Shaping a nanobody against a Micromonospora DJ-1/PfpI family protein

The nanobody covers a patch of strands, loops and a little helix on its target, a DJ-1/PfpI family protein from Micromonospora. This surface mixes valines with acidic and basic side chains.

Target sequence, possibly one domain of the protein: MRATGRSDTVLFVVYDGVRLLDVTGPLEVFTVANEHGGTYRPVLASPDGRDVVSSAGVRLGADVALSEVTGPVGTLVVPGAPDWQATAADRPLLDQIRRLAAGRQQQRVREAGEAERDDRPGGQAERGQRFPQALGSGHAR

Starting nanobody: QVQLVESGGGLVQVGGSLRLSCVVSGSITSSSSIGWYRQAPGKRREMVADIFYRGRTFYAGSVKGRFTISRDNAKKTSYLQMNNVKPEDTGVYYCRLGFRKEYWGQGTQVTVSS

This is the structural model for those sequences.
Amino acid sequence: MRATGRSDTVLFVVYDGVRLLDVTGPLEVFTVANEHGGTYRPVLASPDGRDVVSSAGVRLGADVALSEVTGPVGTLVVPGAPDWQATAADRPLLDQIRRLAAGRQQQRVREAGEAERDDRPGGQAERGQRFPQALGSGHAR
Amino acid sequence: QVQLVESGGGLVQVGGSLRLSCVVSGSITSSSSIGWYRQAPGKRREMVADIFYRGRTFYAGSVKGRFTISRDNAKKTSYLQMNNVKPEDTGVYYCRLGFRKEYWGQGTQVTVSS
């Protein structure tokens, strides 16, 4: 059985203190894309599967624990936080993000070897699609 | 160690209803999702519906409004209620343990006849 076509999942890593707009903005983009023929499956994942509270005090429900995601996902969204230094010090969270990002890169390499060109829009959302002004969790330089 | 077994397939007339079941045996956590997929003859397997442990659901556009996915966490079972079925719903239906690519059921055949 081939796993091609399974890249519709958009995994949002949510955690306590996350900046709400960094979650809801991209979520709305994928929601609107689905209204125009997209087939994205947005999924919210927290470290232990419990609900999280954003930096703005809004509770976000989680669908799954990060550790339960062992297969590749199409798009990985890592929102930032106002207290990004505390987030950057959270080793278990960062390890899970790194694991998922590495799996995504391996999947893209495999797919690119099968395809002539890699011009799929979903493949670029992980690196440059965190709304240009934020550029992720604030450690990017 | 984890097995998924689908049941409830069969012959159903256009416009009719059918209920599929997927029983998961083995160790499964409360955060696992259960998904239903289908494969029509000569076509690729496609997602039909997904249900997360807390009950959030997601449907393919082709079945939204006609199919309902549910789960009973105590019985480790997911149900797919298929209403107002159409000929294009014909195929082998598989359940899958969410985001773990290695756990699929063996499939149950659904045939929609006029």
């Amino acid at each position: 059985m081939r796993a091609t076509g399974r890249s519709d999942t958009v995994l949002f890593v949510v955690y306590d203190g996350v900046r709400l707009l960094d979650v809801t903005g991209p979520l709305e983009v994928f929601t609107v894309a689905n209204e125009h023929g997209g087939t994205y499956r947005p999924v919210l994942a927290s470290p232990d599967g419990r609900d999280v509270v954003s930096s703005a005090g809004v509770r976000l429900g989680a669908d799954v624990a990060l550790s339960e995601v062992t297969g590749p996902v199409g798009t990985l969204v890592v929102p930032g936080a106002p207290d990004w230094q505390a987030t950057a010090a959270d080793r278990p969270l960062l390890d899970q993000i790194r694991r998922l990002a590495a799996g995504r890169q391996q999947q893209r390499v495999r797919e690119a070897g099968e395809a002539e060109r890699d011009d799929r829009p979903g493949g670029q959302a992980e690196r440059g699609q965190r709304f240009p002004q934020a550029l992720g969790s604030g450690h990017a330089r | 160690q984890v097995q998924l077994v689908e049941s409830g397939g069969g012959l159903v007339q256009v416009g009719g209803s059918l209920r599929l079941s997927c029983v998961v045996s083995g160790s499964i956590t409360s955060s696992s999702s259960i998904g239903w997929y289908r494969q029509a003859p000569g076509k690729r397997r496609e997602m039909v519906a997904d249900i997360f442990y807390r009950g959030r659901t997601f449907y393919a556009g082709s079945v939204k409004g006609r199919f309902t996915i549910s789960r009973d966490n105590a019985k480790k079972t997911s149900y797919l209620q298929m209403n107002n079925v159409k000929p294009e719903d014909t195929g082998v239906y598989y359940c899958r343990l969410g985001f773990r690519k290695e756990y699929w059921g063996q499939g149950t055949q659904v045939t929609v006849s006029s």

All structures and binding effects here are computed, so they are presumably sensible estimates, but not measurements. Numbering runs sequentially along each chain, without an antibody scheme. Substitutions are always in the binder, and target residues are marked as such. Each step modifies the current lead, initially the starting nanobody.

1. F58Y changes a CDR2 ring lying against target Y40 and R41, while E102G removes a CDR3 side chain that grazes target T70. The result is a predicted loss, and both are dropped. The variant cannot be placed reliably, leaving open whether the added hydroxyl or the flexible glycine is responsible.

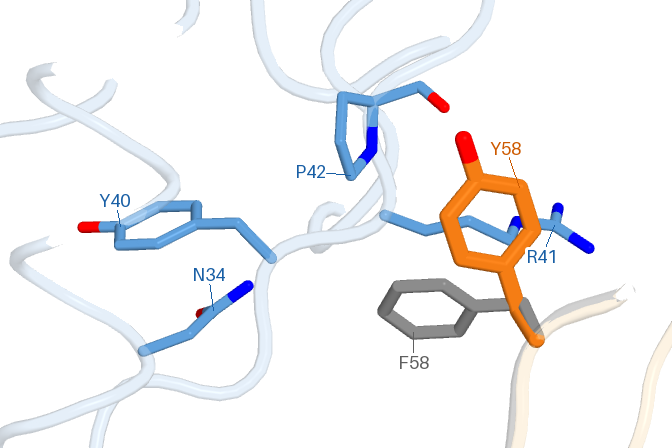
F58Y is overlaid on the earlier pose, with the old side chain gray, the new one orange, and target N34, Y40, R41 and P42 blue. These views use one predicted model apiece and draw its polar contacts as dashes; the description keeps to bonds found in a majority of the models.

2. T29S trims a CDR1 residue that touches and hydrogen-bonds to target E68, and F99L replaces a CDR3 ring contacting target R41, V43, V64 and V69. A predicted gain makes this the current lead. S29 keeps the hydrogen bond, while L99 rests on target V69 and pairs its backbone with target T70 as well as G71. The smaller leucine may let the backbones align better, though neither substitution is tested alone.

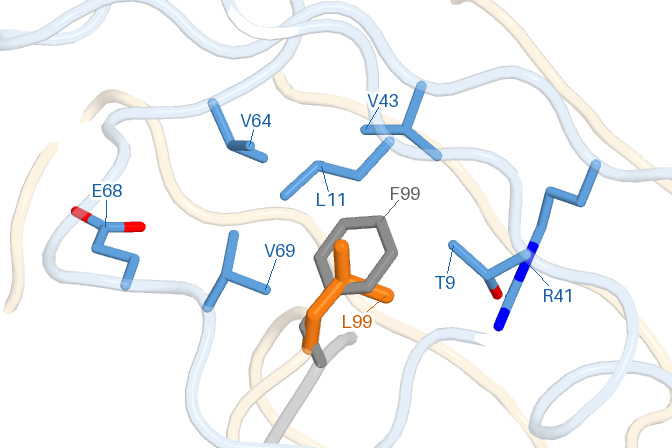
F99L is shown among target R41, V43, V64 and V69.

3. S32H alters a hydrogen-bond partner of target E68, R96T removes a positive charge near target R41, and L99Y enlarges the residue on target V69. Together they give a predicted loss and are discarded. No dependable pose emerges, but bulk at 32 or 99 may outweigh any relief of charge repulsion.

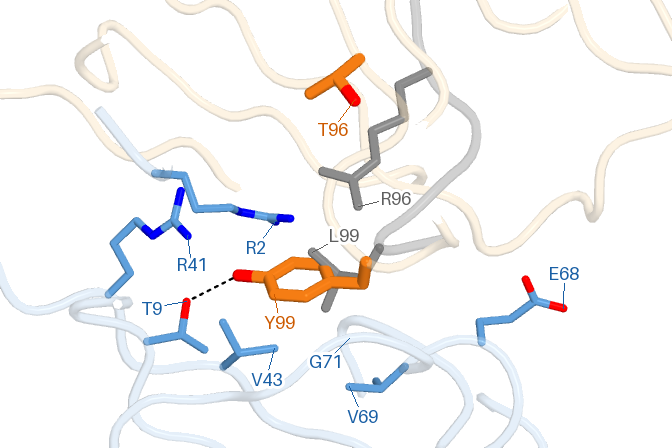
L99Y and R96T appear with target R41, V43, E68 and V69.

4. S31Y replaces a CDR1 serine skimming target D63, V64, A65 and E68, and F52W expands a CDR2 ring on target V43, D63 and V64. The predicted loss is large, so the current lead stands. With no trustworthy pose, crowding by two bigger aromatics is only a plausible explanation.

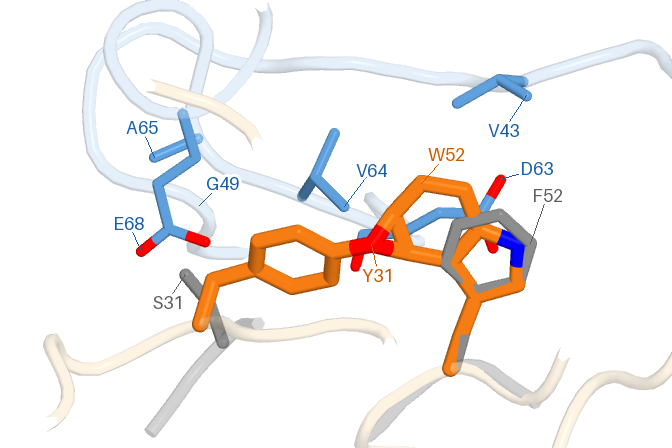
F52W and S31Y are overlaid on the earlier pose near target V43, D63, V64 and E68.

5. F52L alone exchanges that ring on target V43, D63 and V64 for a branched aliphatic chain. It brings a large predicted gain and is carried forward. L52 retains target V43 and D63 as the binder shifts. Binder S31 now meets target E68, framework M47 reaches target T39, and R54 trades its salt bridge to target D51 for a bond to the target G49 backbone. Leucine probably permits a better overall fit, despite some lost CDR3 contacts.

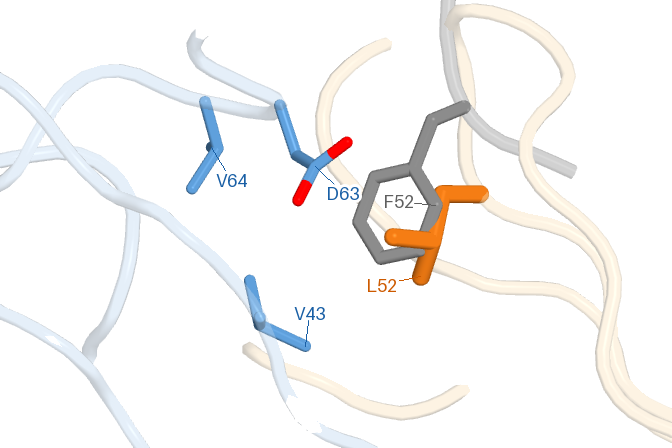
F52L is shown against target V43, D63 and V64.

6. E102D shortens an acid that now only brushes target T4. This registers as a predicted loss, and glutamate stays. D102 grazes target P72, and binder R54 regains target D51, but R100 loses its bond to the target E68 backbone. The cost may therefore be indirect, arising elsewhere in CDR3.

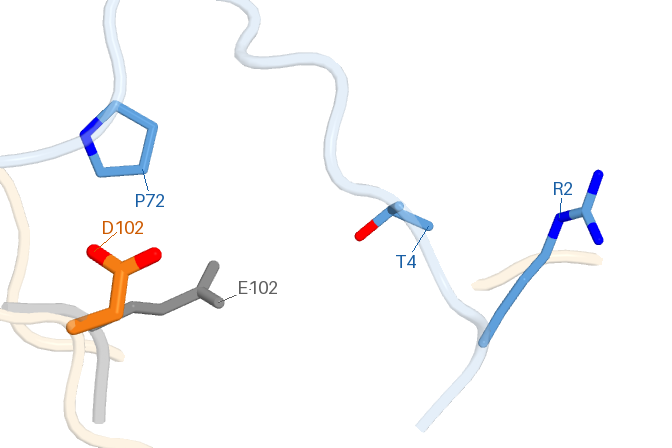
E102D appears beside target R2, T4 and P72.

7. R56Y replaces a CDR2 arginine that forms a salt bridge with target D63 and a hydrogen bond with the target P42 backbone. A large predicted loss rules it out. No reliable complex is found, probably because neutral tyrosine cannot reproduce arginine's combination of charge and hydrogen bonding.

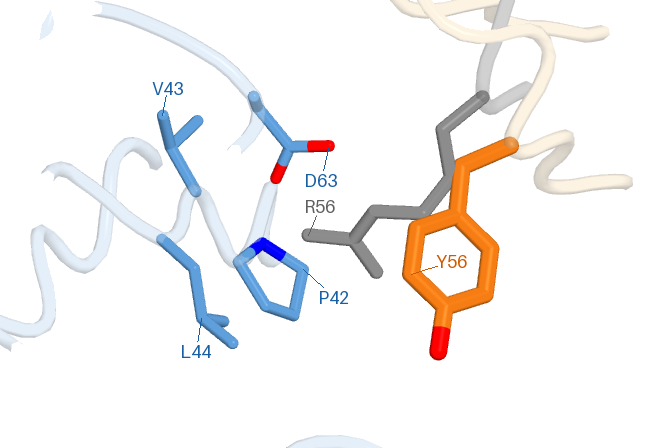
R56Y is drawn with target P42, V43, L44 and D63.

8. S31T adds a methyl against target E68, R100P replaces an arginine holding that glutamate's side chain and backbone, and E102F changes the residue brushing target T4. The set is rejected after a large predicted loss. Its pose is uncertain. Proline removes a charge and restricts the loop, which could matter, but its share cannot be separated.

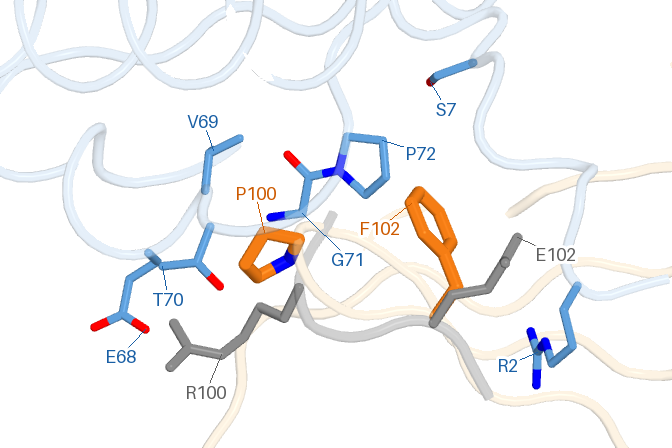
R100P and E102F are overlaid on the earlier pose near target E68, T70 and P72.

9. S29Q lengthens a serine hydrogen-bonded to target E68, and S31G strips another resting against it. The predicted loss is large, and both serines remain. In a shifted pose, Q29 has no stable contact, G31 hardly reaches the target, and R100 loses its salt bridge to target E68. A new bond from binder S30 to that glutamate apparently cannot compensate.

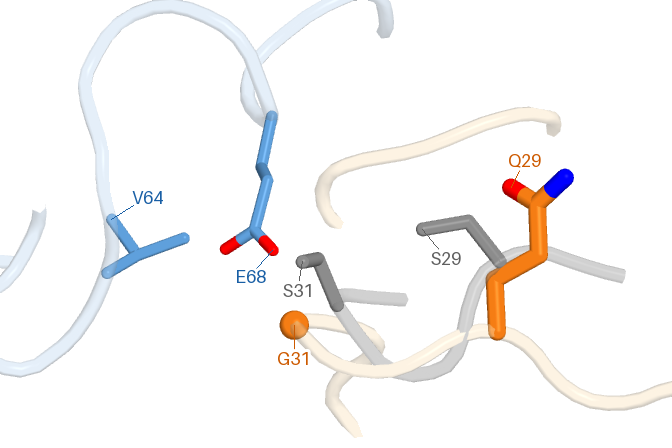
S31G and S29Q are shown with target V64 and E68.

10. S29G removes the hydroxyl bonded to target E68, while L52I moves the branch point of the residue on target V43 and D63. A large predicted loss leaves the current lead unchanged. I52 keeps both partners, but G29 disengages, L99 leaves target V43, and R100 releases the target E68 backbone. A looser hold on that glutamate is a likely cause, although isoleucine's shape may contribute.

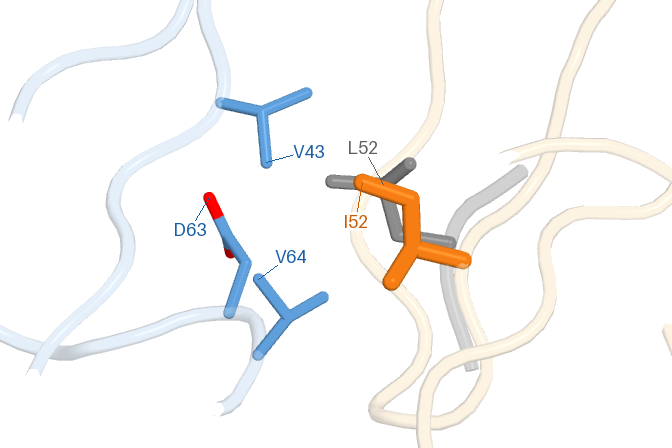
L52I appears against target V43, D63 and V64.

11. R54K changes a CDR2 residue that lies on target D63 and bonds to the backbone of target G49 and A62. R100S replaces the arginine holding target E68, and K101G removes a side chain grazing target T70. With a predicted gain, all three enter the current lead. K54 preserves the arginine's contacts, S100 touches only lightly, and the G101 backbone bonds to target T70. The pose shifts, bringing S31 to target V64 and A65, and E102 onto target P72. A less bulky, more pliable CDR3 may help, but no single substitution can be credited.

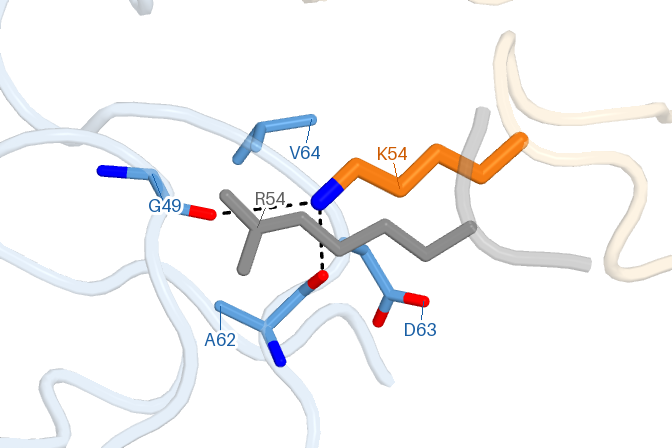
R54K is drawn with target G49, A62, D63 and V64.

12. I34M alters a CDR1 residue without lasting target contact, and E102D shortens an acid that now touches target P72 and forms a salt bridge with target R6. Predicted binding is essentially unchanged, so neither is adopted. M34 remains uninvolved, and D102 keeps only target P72. In the shifted pose, a new bond from S100 to the target E68 backbone may offset the missing salt bridge.

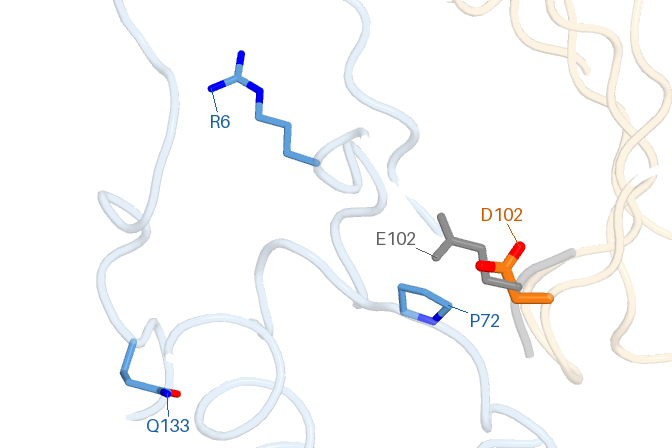
E102D is shown near target R6, P72 and Q133.

13. K54Y replaces the lysine bonded to target G49 and A62, G101R adds a side chain where the backbone meets target T70, and Y103L changes a CDR3 residue with no steady partner. They produce a large predicted loss and are set aside. Without a credible pose, contacts cannot apportion the damage.

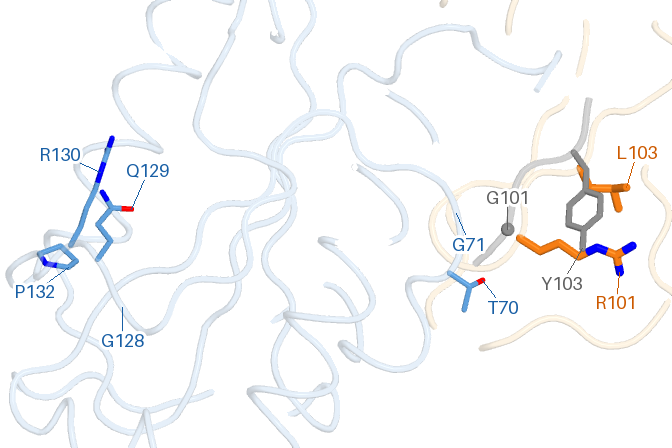
G101R and Y103L appear with target T70, G71, Q129 and R130.

14. K54Y and Y103L recur with G101 intact, changing the partner of target G49 and A62 and the noncontacting tyrosine. Again the predicted loss is large, and neither is kept. Y54 still touches target D63 but loses both backbone bonds, and the shifted S31 releases target V64, A65 and E68. Since L103 also makes no stable contact, position 54 is the likelier cause.

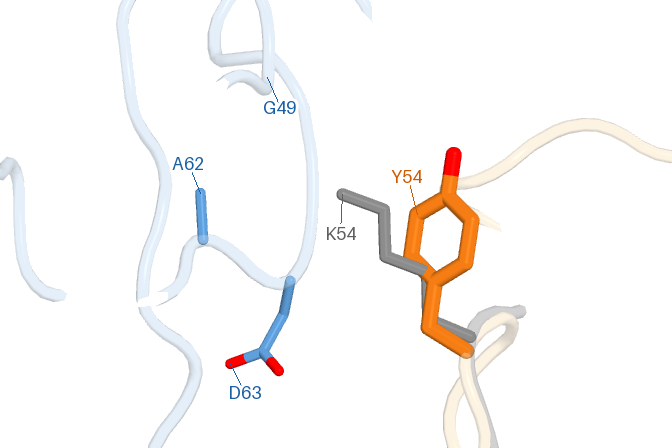
K54Y is shown beside target G49, A62 and D63.

15. L52E puts an acid where leucine meets target V43 and D63, R56L replaces the arginine holding target P42 and D63, and Y103K changes the noncontacting tyrosine. A large predicted loss follows, and the current lead is retained. No pose is convincing, plausibly because target D63 loses a positive partner and acquires a negative neighbor.

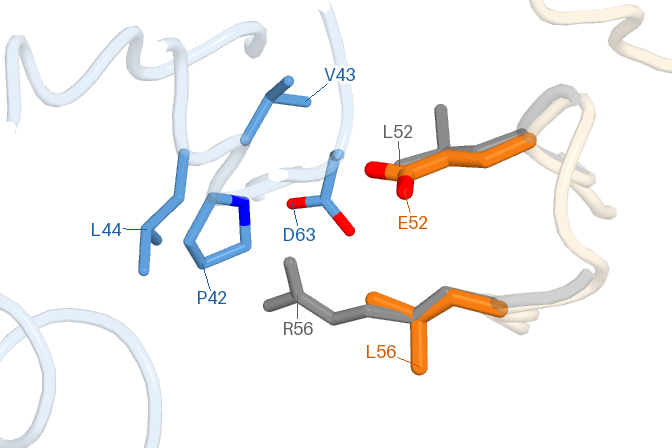
R56L and L52E are overlaid on the earlier pose near target P42, V43 and D63.

The best design comes from step 11. It carries T29S, F52L, R54K, F99L, R100S and K101G, and shows a large predicted gain over the start, with a confidently modelled interface.

Final nanobody: QVQLVESGGGLVQVGGSLRLSCVVSGSISSSSSIGWYRQAPGKRREMVADILYKGRTFYAGSVKGRFTISRDNAKKTSYLQMNNVKPEDTGVYYCRLGLSGEYWGQGTQVTVSS

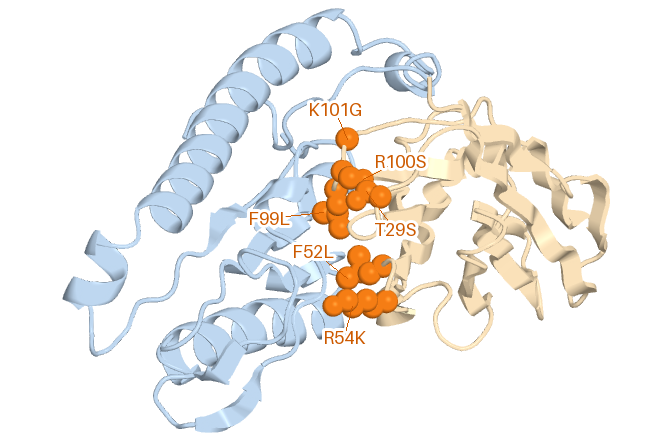
The final complex shows the target in pale blue and the binder in pale orange, with substituted side chains as orange spheres.

Against this target, the predictions favor a CDR2 with leucine at 52 on target V43 and D63, the one gain traced to a single substitution. Beside it, they favor lysine or arginine at 54 to reach the target backbone, and arginine at 56 to pair with target D63. Binder D50 and F58 flank target R41, though neither is tested alone. In CDR1, serines at 29 and 31 suit target E68. In CDR3, the favored combination includes L99 and G101, whose backbones engage the target loop at T70 and G71, while glutamate at 102 does at least as well as aspartate.

The predictions disfavor tyrosine at 56. With less certainty, because the substitutions come in groups, they also argue against tyrosine at 54, extra bulk or negative charge at 52, and replacing the serines around target E68.